Scientist: A tryptophan in a loop near the end of the target stands out at this site. The target is a stretch of the DNA translocase FtsK from Alcaligenaceae, and the binder is an antibody Fv, its heavy (HC) and light (LC) chains each numbered sequentially.

Target: MGDPDDEPYQLAVNVVLENKVASISAIQRHLAIGYNQAARHLERMERDGIVSAMEPNGHREILWANAPA

Starting design: VH: EVQLEESGPELVKPGASVKISCKASGYTSSIHIDNWLRQKPGQGLEWIGWVFTSVQGYNEKFKDKATLTADTSSSIVYMHLSSLTSDDNAVYFCTRGYFSPYQNYWGEGTLLTVSS VL: DILMTQTPLSLPVSLGDQASISCRSSQSVQSSSGINLLEWYLQKPGQSPTLLIYKASERVSGVPDRFSGSGSGTDFTLKISRVEAEDLGVYYCFQHRQLPPTFGAGTKLEVK

Computed backbone of the complex, before any changes:
Amino acid sequence: MGDPDDEPYQLAVNVVLENKVASISAIQRHLAIGYNQAARHLERMERDGIVSAMEPNGHREILWANAPA
Amino acid sequence: EVQLEESGPELVKPGASVKISCKASGYTSSIHIDNWLRQKPGQGLEWIGWVFTSVQGYNEKFKDKATLTADTSSSIVYMHLSSLTSDDNAVYFCTRGYFSPYQNYWGEGTLLTVSS
Amino acid sequence: DILMTQTPLSLPVSLGDQASISCRSSQSVQSSSGINLLEWYLQKPGQSPTLLIYKASERVSGVPDRFSGSGSGTDFTLKISRVEAEDLGVYYCFQHRQLPPTFGAGTKLEVK
Repeated sequence: MGDPDDEPYQLAVNVVLENKVASISAIQRHLAIGYNQAARHLERMERDGIVSAMEPNGHREILWANAPA
Repeated sequence: EVQLEESGPELVKPGASVKISCKASGYTSSIHIDNWLRQKPGQGLEWIGWVFTSVQGYNEKFKDKATLTADTSSSIVYMHLSSLTSDDNAVYFCTRGYFSPYQNYWGEGTLLTVSS
Repeated sequence: DILMTQTPLSLPVSLGDQASISCRSSQSVQSSSGINLLEWYLQKPGQSPTLLIYKASERVSGVPDRFSGSGSGTDFTLKISRVEAEDLGVYYCFQHRQLPPTFGAGTKLEVK
């Protein structure tokens, strides 16, 4: 079945997809986790193809189809 | 290897509802998005929506037609189709991606026939 | 919605020929980070579609190197250098840059 050790990562992905925001601060606020942990989640999302590499302004793009809200 | 087993063919009356299931077996990743698409006879593919745990996204065309849910404990996703007409005759596919379509598994399709 | 226009809609070939299929989108499918969110699928007769190419040019593991994708922005091409019988079927391009993600109408590759 699924890997239960991935639950923290799954929750971080939920935050990104539900709120349409790929930022460390959004993940920190929603999950009450530290900066480095949130950053590692986004780096994994980049490796997994969910978000783009970090742009010079610190922004990341969500790479699945983005709809206007 | 990952396999997606869809529920079998459906023959229903106009105005009815149907719930199509898609059960995943095998393990490829802890994180995946499940999609539903349809293919009308002799036509191309239309995307209906996606589901990831409790989060969904819909094609606006299907927003009032389809409802997507997931039961993560059983690895089953569902699509509920309501108020069926002959315009809904199609094969319905579930797919599973390793976030978006980079690794992509498809069910065999569920034939839906709405009798006249 | 982003309209995906494929040409030709029917492509008769002899086995061993090169085949070239065009896909043009009504809007750019390139992300702000420069990634082309464009895929190619093959649907063989009586089967579900299978993914061949993602990010416009990246082959899925196991796809033969006779398949190559190219292009950027709004204009994309799938080439098959030497068509084999197992390559016959309908090819679809697919964008997932904008919701709803959309497919082209398909190109049927068939033996003449």

Colleague: That is Trp64. Residues with no chain label belong to the target. All structures and outcomes here are computed, with no experimental check.

Scientist: What does HC Pro101Tyr do? The proline only grazes Trp64.

Colleague: Predicted affinity is about the same. The tyrosine rests against Leu63 to no clear benefit, so the start remains the working design.

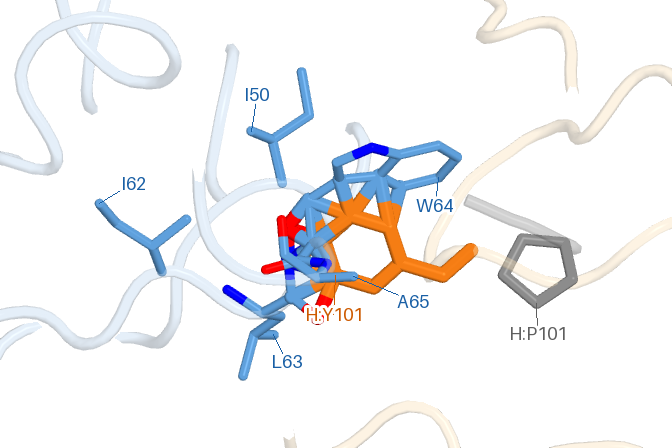
HC Pro101Tyr near Leu63 and Trp64, with the old side chain gray, the new one orange and target residues blue. Throughout, dashed lines are the polar contacts of just the one model drawn; the text goes by what most predictions agree on, which may be fewer bonds.

Scientist: LC Ser33 makes a backbone hydrogen bond to Glu61. How does LC Ser33Leu fare?

Colleague: It scores below the working design and cannot be placed reliably. A bulkier, oily side chain may fit poorly beside this acidic loop.

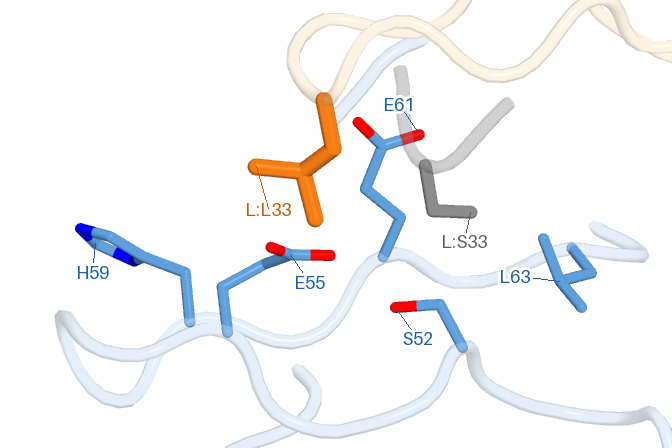
LC Ser33Leu near Glu55, Glu61 and Leu63.

Scientist: And HC Gly57Ala, where the glycine has no lasting target contact?

Colleague: Predicted affinity rises, and this becomes the working design. The pose shifts, but alanine makes no steady contact either, so contacts don't explain the gain. It might restrict the backbone helpfully.

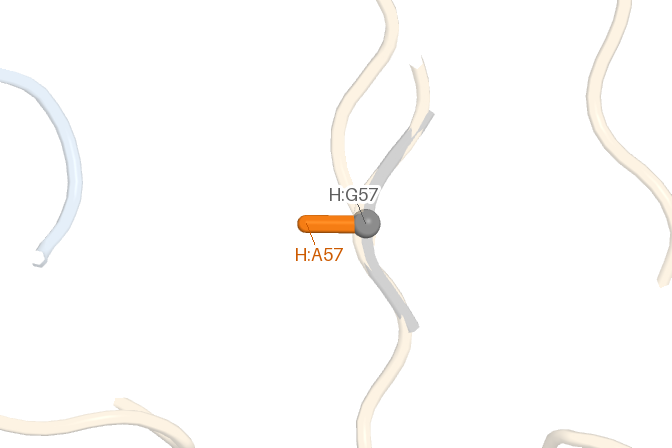
HC Gly57Ala, with no target residue near enough to draw.

Scientist: HC Trp50 now lies against Ala65 and hydrogen-bonds to its backbone. What about HC Trp50Leu?

Colleague: That brings a predicted loss and an uncertain pose. Leucine has neither the broad ring nor its NH donor, and either could matter.

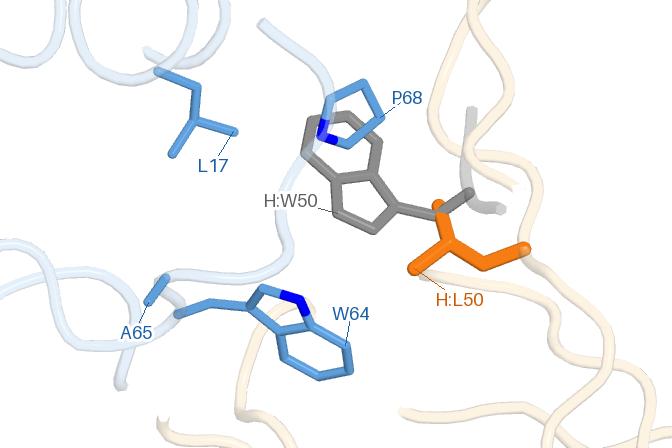
HC Trp50Leu near Leu17, Trp64 and Ala65.

Scientist: HC Ile33 sits against Trp64. What happens with HC Ile33Tyr?

Colleague: Predicted affinity falls, and no dependable pose emerges. The space beside Trp64 may be too tight for a ring.

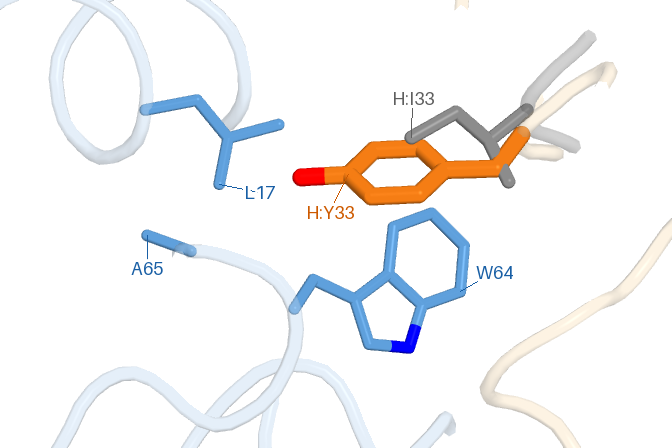
HC Ile33Tyr near Leu17, Trp64 and Ala65.

Scientist: HC Ile31Thr alters a residue touching Tyr9, Gln10 and Trp64. The result?

Colleague: It scores level with the working design and isn't kept. Threonine retains only Tyr9, while LC Leu37 meets Leu63 and LC Pro101 meets Ala65, perhaps compensating.

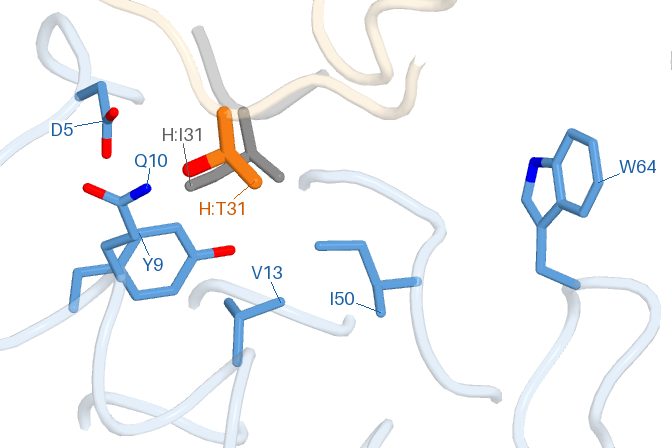
HC Ile31Thr near Tyr9, Gln10 and Trp64.

Scientist: Take HC Tyr27Pro with LC Ser33Arg. The tyrosine has no steady contact, and the serine now just brushes Ser52, Glu55, Glu61 and Leu63.

Colleague: Predicted affinity is lower, with the pose in doubt. Proline could distort its loop, or arginine could be too large despite the nearby acids. This trial can't separate them.

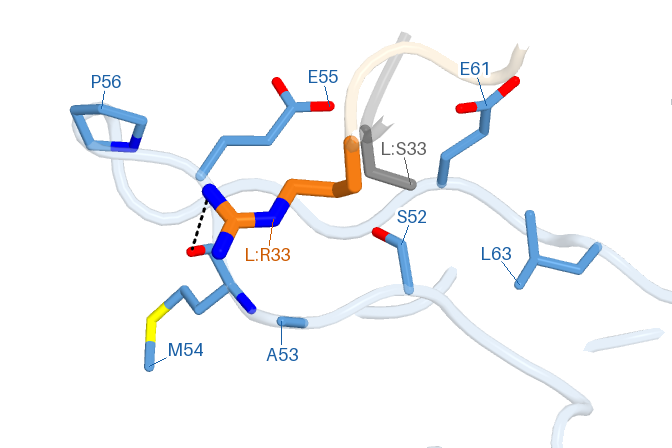
LC Ser33Arg near Ser52, Glu55, Glu61 and Leu63.

Scientist: HC Ser100 lightly touches Asp48. How does HC Ser100His compare?

Colleague: Predicted affinity hardly moves, so the working design stands. Histidine only skims Asp48 and Gly49, apparently too loosely to matter.

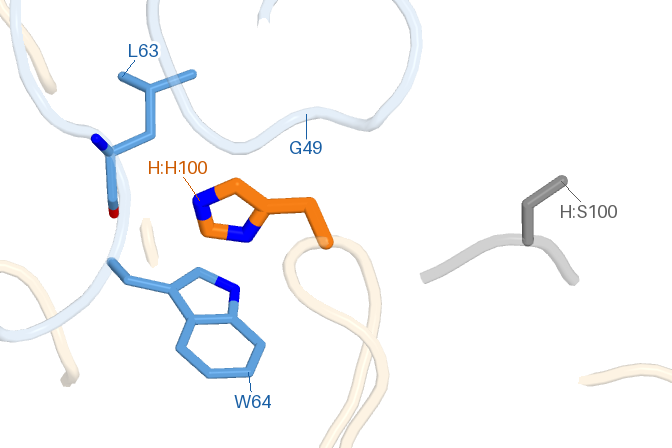
HC Ser100His near Gly49, Leu63 and Trp64, with the old binder overlaid on the new pose.

Scientist: What of HC Phe52His with LC Arg97His? The phenylalanine covers Val13, Asn14, Leu17 and Trp64. The arginine forms a salt bridge with Glu61 and a backbone hydrogen bond to Asn66.

Colleague: The pair scores below the working design. In a shifted pose, HC His52 hydrogen-bonds to Asn14 and touches Leu17 and Glu18, while LC His97 holds no steady contact. Reduced hydrophobic cover and the missing salt bridge are both plausible causes.

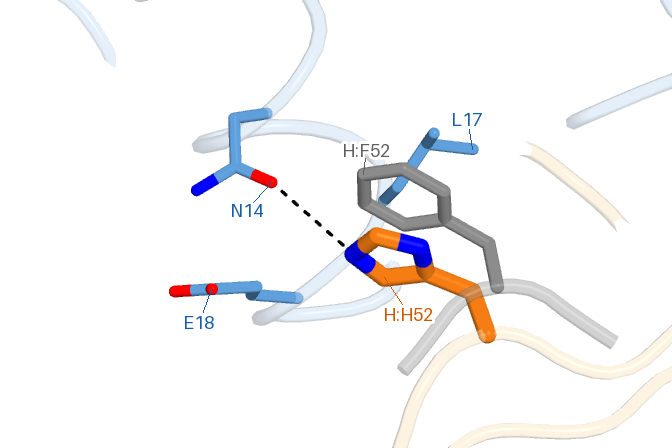
HC Phe52His near Asn14, Leu17 and Glu18, with the old binder overlaid on the new pose.

Scientist: And HC Ser29Asp with HC Gly97Leu? Neither original residue holds a steady contact.

Colleague: There is a large predicted gain, and both enter the working design. The pose shifts: HC Leu97 settles against Trp64, HC Trp50 gains Leu17 and Trp64, and LC Leu37 reaches Leu63. HC Asp29 lies near the like-charged Asp3, so burying Trp64 seems the likelier reason, though neither change is isolated.

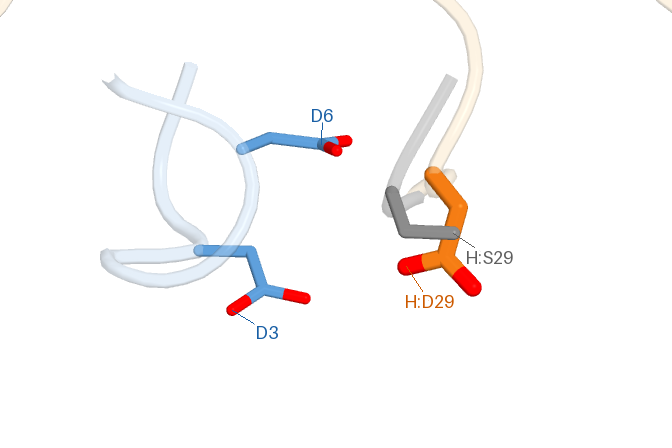
HC Ser29Asp near Asp3 and Asp6.

Scientist: HC Phe99 rests on Asp48 and Ile50, and LC Arg97 pairs with Glu61. What follows from HC Phe99Val with LC Arg97Gln?

Colleague: Predicted affinity falls sharply. Valine keeps both neighbours, but glutamine only grazes Glu61 and Asn66, and LC Leu99 loses Ala67. New hydrogen bonds to Glu61 from LC Ser31 and LC Ser33 don't make up for it. The lost charge, the smaller hydrophobic surface or both may be responsible.

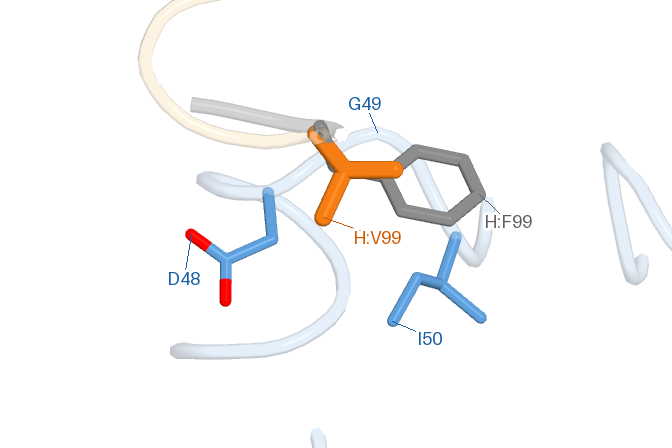
HC Phe99Val near Asp48, Gly49 and Ile50.

Scientist: What about HC Asp29Ser with HC Ile33Leu? The aspartate is close to Asp3, and the isoleucine contacts Trp64.

Colleague: Predicted affinity is higher, and both are carried forward. The restored serine has no steady contact, leucine stays against Trp64, and HC Ser30 gains a backbone hydrogen bond to Gln10. Relief of charge repulsion could explain it, as could a better fit from leucine.

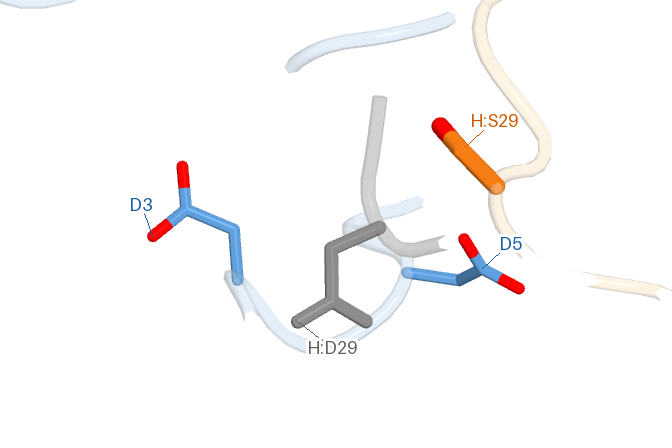
HC Asp29Ser near Asp3 and Asp5.

Scientist: Consider LC Ser31Asn with LC Leu99Ile. The serine brushes Glu61 and Leu63, and the leucine lies along Ala65, Asn66 and Ala67.

Colleague: Together they score far below the working design. Asparagine presses against Glu61, and isoleucine misses Ala67. HC Ser30 gains a hydrogen bond to Asp6, but Glu61 loses its salt bridge with LC Arg97 and its backbone hydrogen bond with LC Ser32. Either change may have disturbed that network.

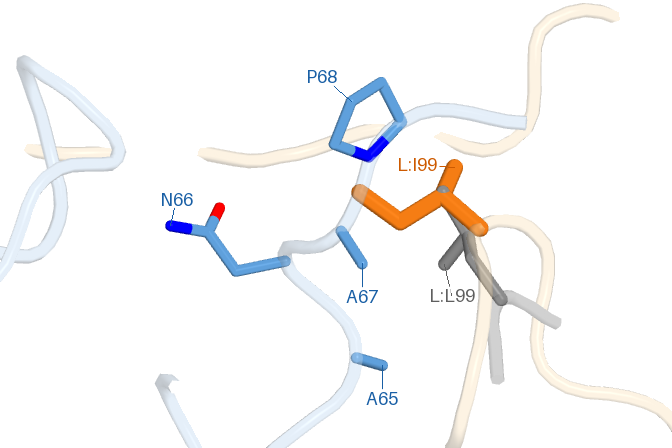
LC Leu99Ile near Ala65, Asn66 and Ala67.

Scientist: HC Ser30 bonds through its backbone to Gln10, and HC Leu97 lies against Trp64. How do HC Ser30Gly and HC Leu97Lys do together?

Colleague: The predicted loss is large. Glycine merely skims Asp6, and lysine finds no steady partner. HC Thr53 also stops nestling against Gln10, HC Phe99 leaves Ile50, and LC Phe94 leaves Trp64. A charge probably suits this hydrophobic spot poorly, though glycine may also loosen its loop.

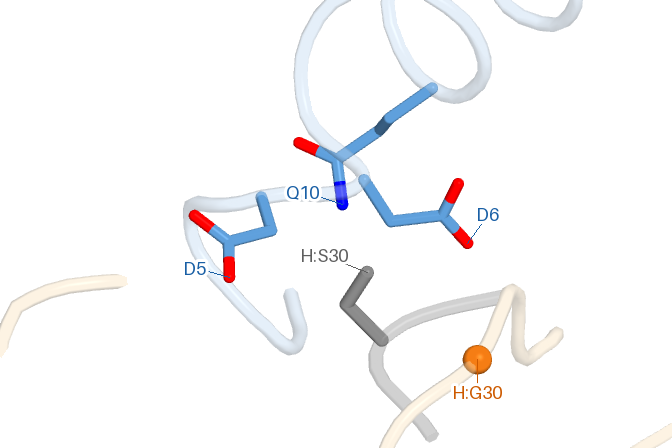
HC Ser30Gly near Asp5, Asp6 and Gln10.

Scientist: And HC Ile31Glu with LC Leu99Met? The isoleucine contacts Tyr9 and Gln10, and the leucine spans Ala65 to Ala67.

Colleague: Predicted affinity is much lower. Glutamate keeps only Gln10, methionine misses Ala67, and the hold of HC Ser30 and HC Thr53 on Gln10 weakens. An acid may be unwelcome near the target's acidic N-terminus, but methionine could share the blame.

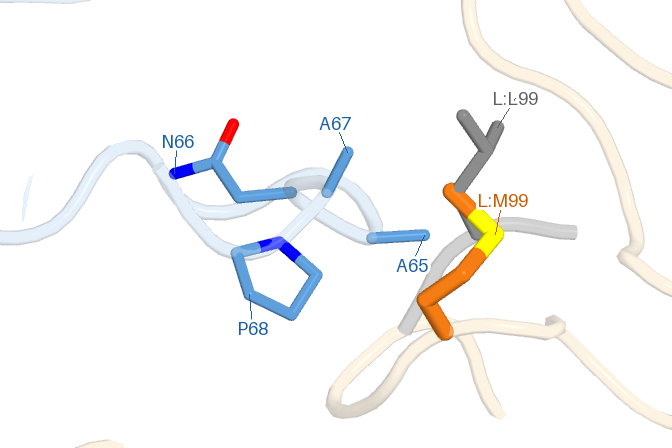
LC Leu99Met near Ala65, Asn66 and Ala67.

Scientist: Which design is best overall?

Colleague: The one with HC Ile33Leu, HC Gly57Ala and HC Gly97Leu. Its predicted affinity is far higher than the start's, and its interface is modelled with confidence.

Final design: VH: EVQLEESGPELVKPGASVKISCKASGYTSSIHLDNWLRQKPGQGLEWIGWVFTSVQAYNEKFKDKATLTADTSSSIVYMHLSSLTSDDNAVYFCTRLYFSPYQNYWGEGTLLTVSS VL: DILMTQTPLSLPVSLGDQASISCRSSQSVQSSSGINLLEWYLQKPGQSPTLLIYKASERVSGVPDRFSGSGSGTDFTLKISRVEAEDLGVYYCFQHRQLPPTFGAGTKLEVK

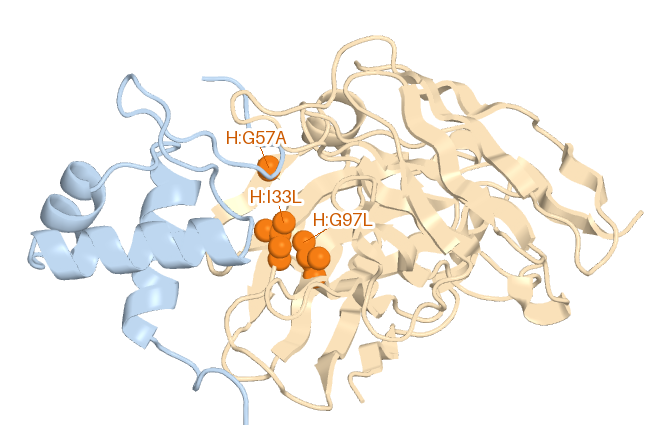
The final complex, with the target pale blue, the binder pale orange and side chains that differ from the start as orange spheres.

Scientist: So what does this target want from a binder?

Colleague: The predictions favor a hydrophobic enclosure for Trp64: leucines at HC 33 and 97, with the rings of HC Trp50, HC Phe99, LC Phe94 and LC His96. Along the target's helix, they favor HC Phe52 over Val13 and Leu17, and HC Thr53 hydrogen-bonding to Asn14. The loop holding Glu61 suits polar partners, with a positive charge at LC 97 and a small hydrogen-bonding serine at LC 32. Just beyond Trp64, LC His96 and HC Trp50 bond to the target's backbone, while LC Leu99 covers Ala65 to Ala67. Alanine is preferred to glycine at HC 57.

They argue against tyrosine at HC 33, leucine at HC 50 and bulk at LC 33. Less certainly, since these changes come in pairs, they discourage acids at HC 29 and 31, a charge at HC 97, and replacing LC Arg97 or LC Leu99.